Researcher: The target is a gamma carbonic anhydrase family protein from Aquirhabdus.

Target sequence: MLYCFEEYCPTTTVDSAETAWEGWVADSAAVIGQVRLGQSVSVWFGAVIRGDNALIEIGDFSNIQENSVLHTDAGITLSIGQYVTVGHQVTLHGCQIGDNSLIGINAVILNHAVIGKNCIIGANALIPERMVIPDNSIVMGSPGKIVKPASEAVEAMIRMSALHYAEHCKRFKTGLRIHTFE

Starting minibinder: GRSRSGSLSAEAVFDVYKSLNIEDFPNFGDFFAAFIEQLKKVAEEEGIDASEDIEAIKMIFRYMF

The two are predicted to dock like this:
């Protein structure tokens, strides 16, 4: 569901005169207030994006998977680049994530953390406040540590994940219907 | 730090992906297993030790689809 909060409503970055917005927001997801959704962004079941304190922006072809929570504080824009995969049950709070990065399931990224381009944040990792992860890094653990560089092969896999979700959400947009047991 | 290339190219990864057609598989797990096996074959044919790339791909992407 898309919710306006006071004067702020979610928006898309697409020029509606020439191109339709091709993204999707699951009915059980909540996208609230000052949120900007790029082209072909998908927001999956139970995800919460609460733009009540500051802008949350999500770049083209990015996906926010099931039960992930995006929130921030006043004065801190939460920004996600293009082709980003945010895995299941991720918590993002007041951070910046560069293009073509992947946030593993159940990871937590805190205020003012900066994740570069083509990065992997491992499953269940914790990225503390203000930590800066350079481009092309694979990070693991709690607290997170850079364990190796991300290769071209890993970069390609992240891109394929993003493109997969952008295409796959179309099947949910048209093929999903309510079922009852009788 | 390795002294030789241990990395598959992005093009090689995309080519393997395109060659397998994900719709031919009953589930993602079966597709992913075949994808990994084909990456290993391509690396062997090209004389690349891609073991680090393949381990990273397996560890990271098994649960993301």

Modeller: All structures and binding outcomes here are computed, and none has been measured.

Researcher: The first step is I to H at position 57, in the binder's third helix. Is binding diminished?

Modeller: Yes, greatly, in the prediction. The binder's I57 rests against target M157, whereas with histidine no reliable binding arrangement emerges. A polar ring probably suits this greasy spot poorly. The starting design remains the current lead.

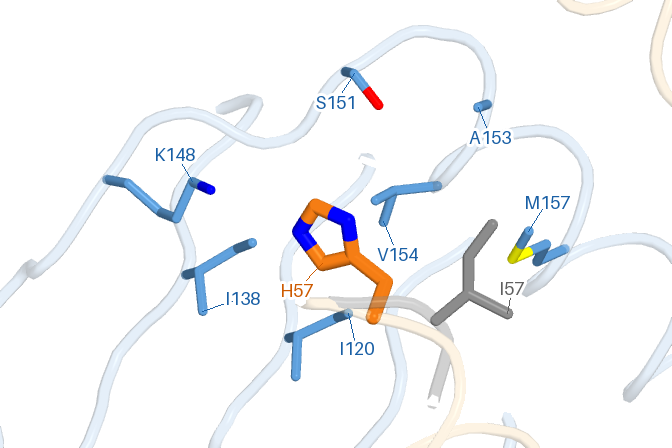
I to H at position 57, with the old side chain gray, the new one orange and target residues blue, including A153, V154 and M157. Dashes in these pictures mark polar contacts in a single prediction; the text follows the consensus of the predictions, so the two can differ.

Researcher: Following I to V at position 60, in the same helix, how does the binder compare with the current lead?

Modeller: It is predicted to bind worse, so isoleucine stays. I60 reaches target L102 and I120, while the shorter valine meets M157 instead. Binder F61 also loses target L102 and I158, and new contacts elsewhere apparently fail to compensate.

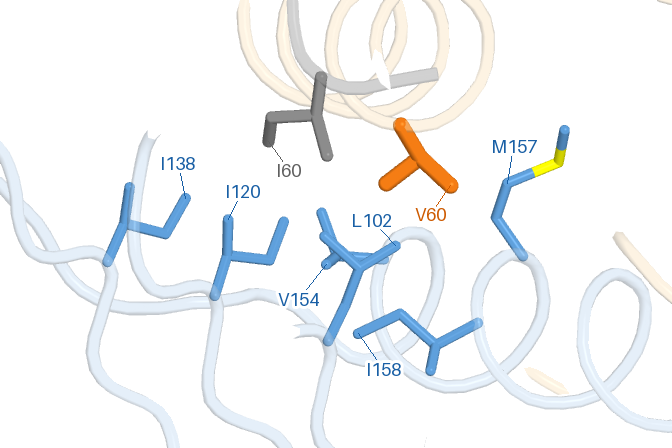
I to V at position 60, with target L102, I120 and M157.

Researcher: Would Y to F at position 17, in the first helix, be worth keeping?

Modeller: Not especially; predicted binding barely changes, and it is not kept. Either ring lies against target M160, suggesting that the hydroxyl adds little.

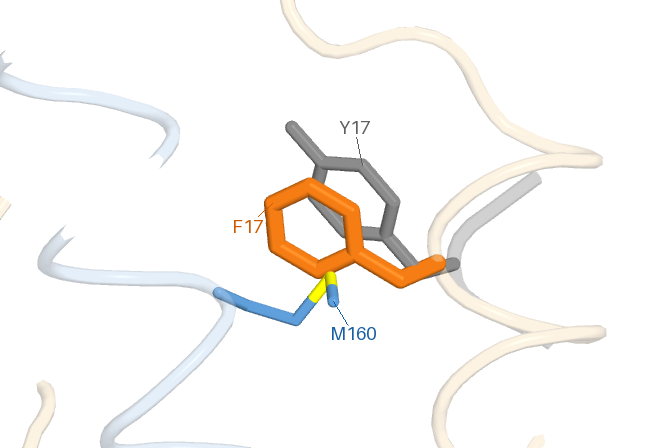
Y to F at position 17, with target M160.

Researcher: Is V to A at position 13, also in the first helix, beneficial, detrimental or neutral?

Modeller: Detrimental in the model, so valine stays. V13 touches A153, A156 and M157 on a target helix, but alanine retains only A153. It is probably too small to cover that nonpolar patch.

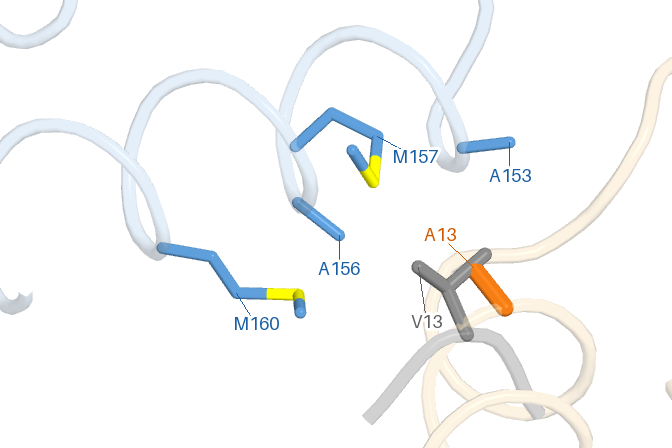
V to A at position 13, with target A153, A156 and M157.

Researcher: Weaker or stronger: the binder with Y to F at position 17 plus E to S at position 23?

Modeller: Neither, by prediction, and the lead is unchanged. The ring again meets target M160, and binder position 23, in a loop, makes no lasting contact as either residue.

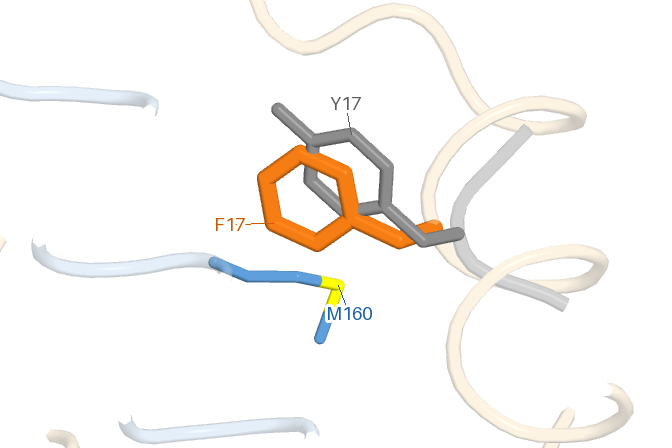
Y to F at position 17, one of the paired substitutions, with target M160.

Researcher: Does D to Y at position 53, in the third helix, diminish binding?

Modeller: Yes, predicted binding falls sharply, so aspartate stays. D53 hydrogen-bonds to target S151 and sits against A153, while tyrosine only grazes S151. The bulky ring seems unable to replace a short hydrogen-bond acceptor at the start of the target helix.

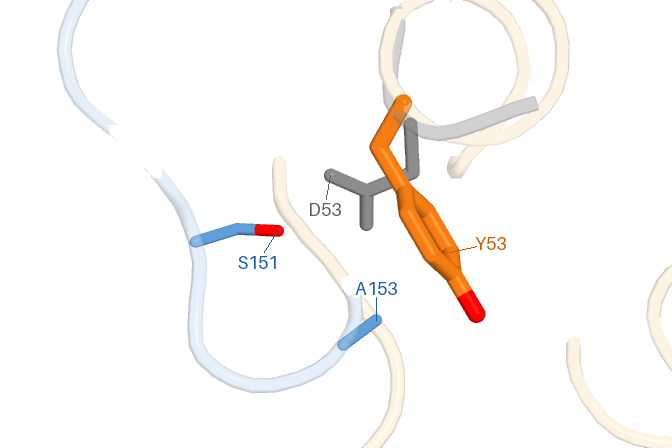
D to Y at position 53, with target S151 and A153.

Researcher: How does F to Y at position 61, further along the third helix, compare with the current lead?

Modeller: It is expected to bind better and becomes the current lead. F61 contacts target L102, M157 and I158, yet tyrosine only brushes M157. Around it, binder F32 and I60 take up contact with M157 as V13 and F35 lose it, and binder M64 gains a backbone hydrogen bond to target Q65. The benefit may come from this rearrangement, since the ring's own contacts do not explain it.

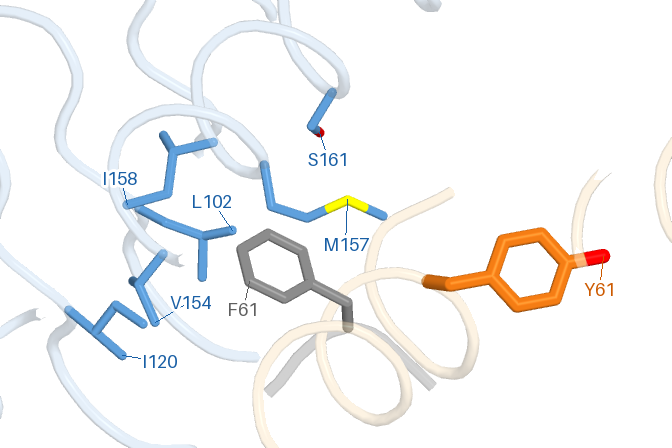
F to Y at position 61, with target L102, M157 and I158.

Researcher: Would I to M at position 57 be worth adopting?

Modeller: Yes, computed binding improves, and it joins Y61 in the current lead. Both side chains lie against target M157. Methionine is still nonpolar but unbranched and more flexible, so it may fit more closely, though the contacts alone do not show why it helps.

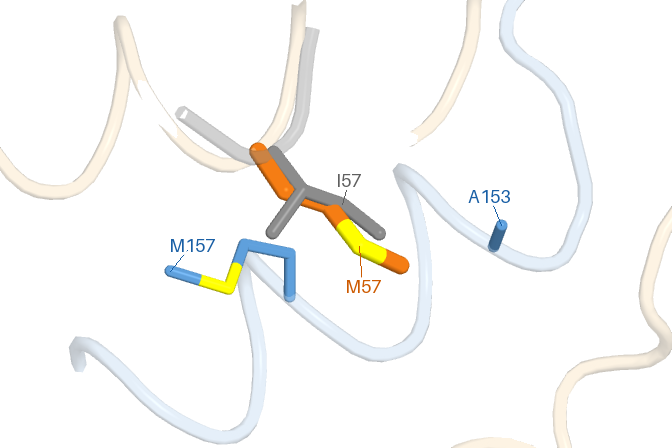
I to M at position 57, with target A153 and M157.

Researcher: Which label fits F to R at position 65, the binder's last residue: beneficial, detrimental or neutral?

Modeller: Strongly detrimental, as modelled, so phenylalanine stays. F65 nestles against target M157, M160, S161 and H164, with a backbone hydrogen bond to Y165. Arginine holds no steady contact, the binder shifts, and its M64 loses hydrogen bonds to target Q65 and Y165. The charged chain apparently cannot replace the ring as an anchor.

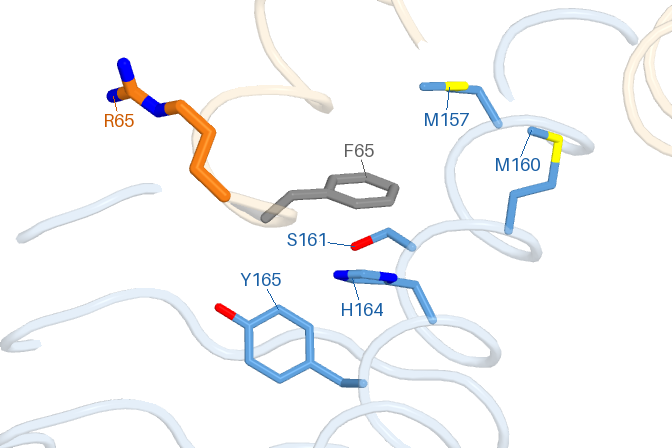
F to R at position 65, with target M157, M160, S161, H164 and Y165.

Researcher: Weaker or stronger with Y to I at position 17 and M to I at position 57?

Modeller: Much weaker, the prediction says, and neither is kept. Position 17 still touches target M160, and position 57 still touches M157. Undoing the earlier gain at 57 probably accounts for some of the drop. Losing the ring at 17 may add to it, but that change is not seen alone.

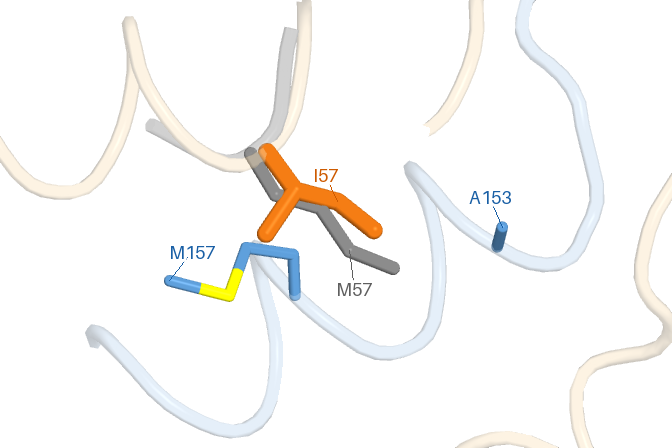
M to I at position 57, one of the paired substitutions, with target A153 and M157.

Researcher: Is binding diminished by V to Q at position 13 together with E to M at position 52?

Modeller: Yes, severely in the model, which no longer places the binder with any certainty. Both are dropped. In the current lead, V13 touches target A153 and A156, and E52, in the third helix, forms a salt bridge with target K148. Glutamine brings a polar group to a nonpolar patch and methionine removes the charge, so either could be responsible.

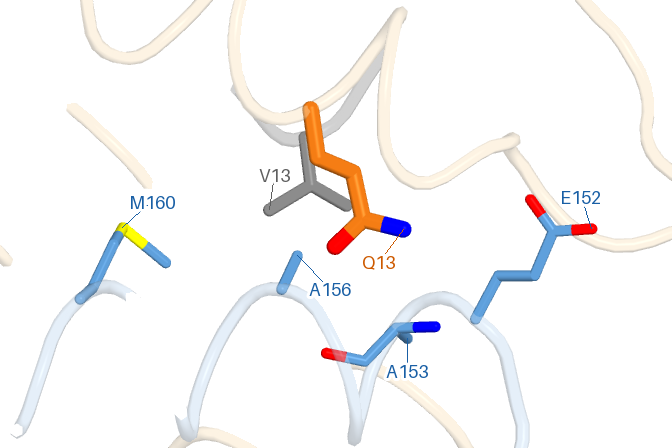
V to Q at position 13, one of the paired substitutions, with target A153 and A156.

Researcher: After D to S at position 53, how does the binder compare with the current lead?

Modeller: Its predicted binding is worse, so D53 remains. Serine loses the hydrogen bond to target S151 and only skims that residue and A153. Since tyrosine also fails here, aspartate's particular reach and carboxylate seem to matter.

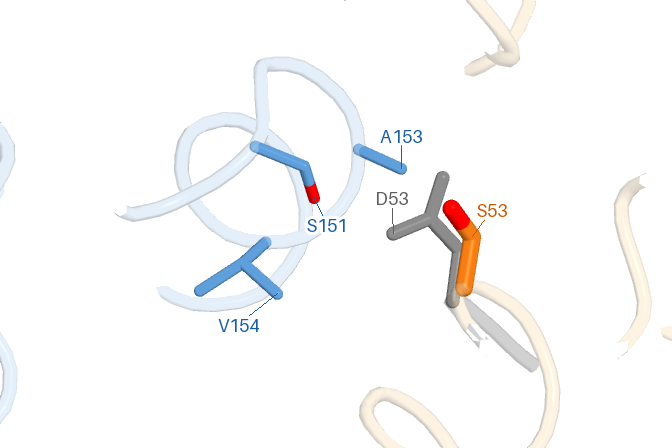
D to S at position 53, with target S151 and A153.

Researcher: Is A to M at position 10, in the first helix, worth keeping?

Modeller: Not especially; expected binding is about the same, and alanine stays. Methionine trades packing against target E152 for E155 and A156. The backbone hydrogen bond to E152 survives, which may explain the tolerance.

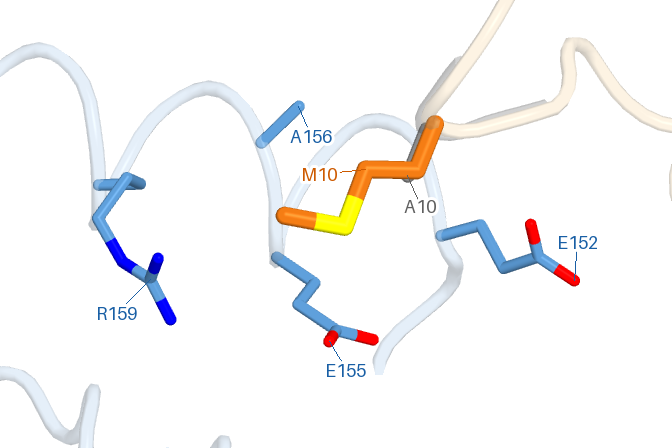
A to M at position 10, with target E152, E155 and A156.

Researcher: Beneficial, detrimental or neutral: F to A at position 32, in the second helix, with D to P at position 53?

Modeller: Highly detrimental by prediction, so neither carries forward. Alanine gives up the ring's contact with target M157. Proline keeps target A153 but loses the hydrogen bond to S151, which binder E52 picks up, and it may strain the helix. Binder F65 also slips off target M157 and M160. The two substitutions' shares cannot be separated.

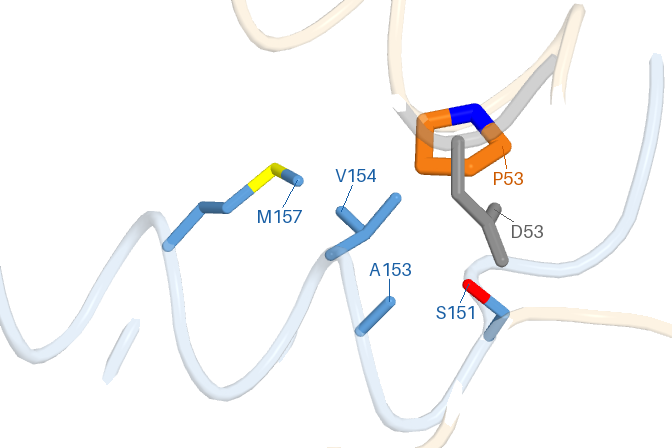
D to P at position 53, one of the paired substitutions, with target S151 and A153.

Researcher: Weaker or stronger with Y to F at position 63, near the end of the third helix?

Modeller: Far weaker in the model, so tyrosine stays. Y63 lies against target I105, whereas phenylalanine meets A123. Binder M64 loses target G104 and its hydrogen bond to Q65, and binder F65 loses M157. The hydroxyl may help position this end of the binder, though no hydrogen bond from it is apparent.

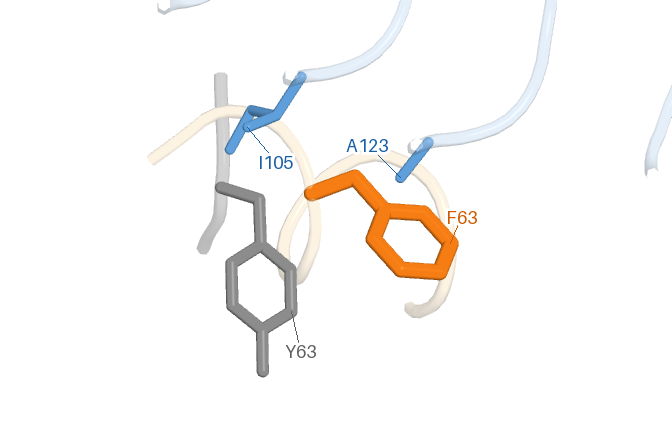
Y to F at position 63, with target I105 and A123.

Researcher: Do F to M at position 14, in the first helix, and F to Y at position 28, in the second, diminish binding?

Modeller: No, predicted binding is enhanced, and both enter the current lead. M14 keeps contact with target A156 but lets go of R159, and Y28 meets target H164 as phenylalanine does. Binder Y63 loses target I105, so that contact itself appears dispensable. These contacts do not explain the gain, and neither substitution can be credited alone.

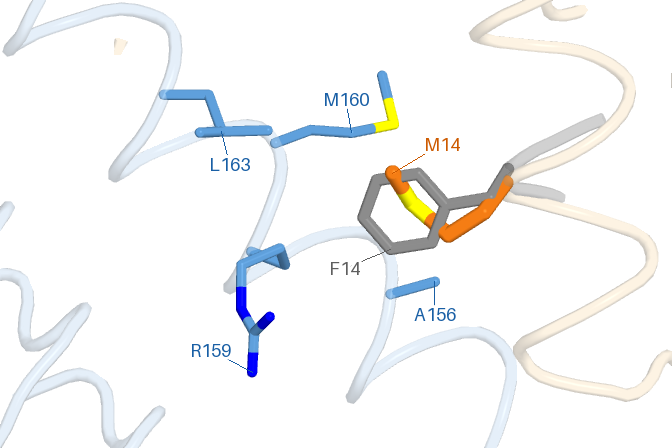
F to M at position 14, one of the paired substitutions, with target A156 and R159.

Researcher: Which design is best overall?

Modeller: This one, carrying M14, Y28, M57 and Y61. It has a confidently modelled interface and is predicted to bind far better than the start.

Final sequence: GRSRSGSLSAEAVMDVYKSLNIEDFPNYGDFFAAFIEQLKKVAEEEGIDASEDIEAMKMIYRYMF

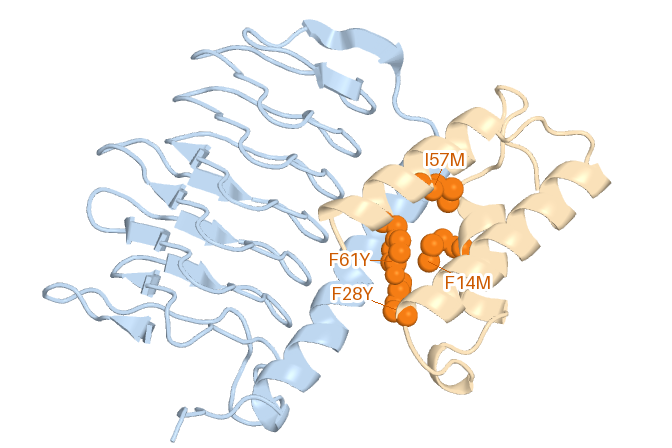
The final complex, with the target pale blue, the binder pale orange and the side chains that differ from the start as orange spheres.

Researcher: What does this target want from a binder?

Modeller: The predictions favor nonpolar cover along the target helix from A153 to H164, especially around M157. On the binder, that means valine at 13, methionine at 57, isoleucine at 60 and an anchoring phenylalanine at 65, with rings at 17, 28 and 32 meeting target M160, H164 and M157 respectively.

They also favor hydrogen bonds at both ends of that stretch, from binder D53 to target S151 and from the backbone of binder M64 and F65 to target Y165. Tyrosine is preferred over phenylalanine at binder positions 61 and 63, and M14 and Y28 are supported as a pair, while positions 10 and 23 tolerate the changes tried.

They argue against shrinking binder residues 13 or 60, placing histidine at 57 or arginine at 65, and giving up the aspartate at 53.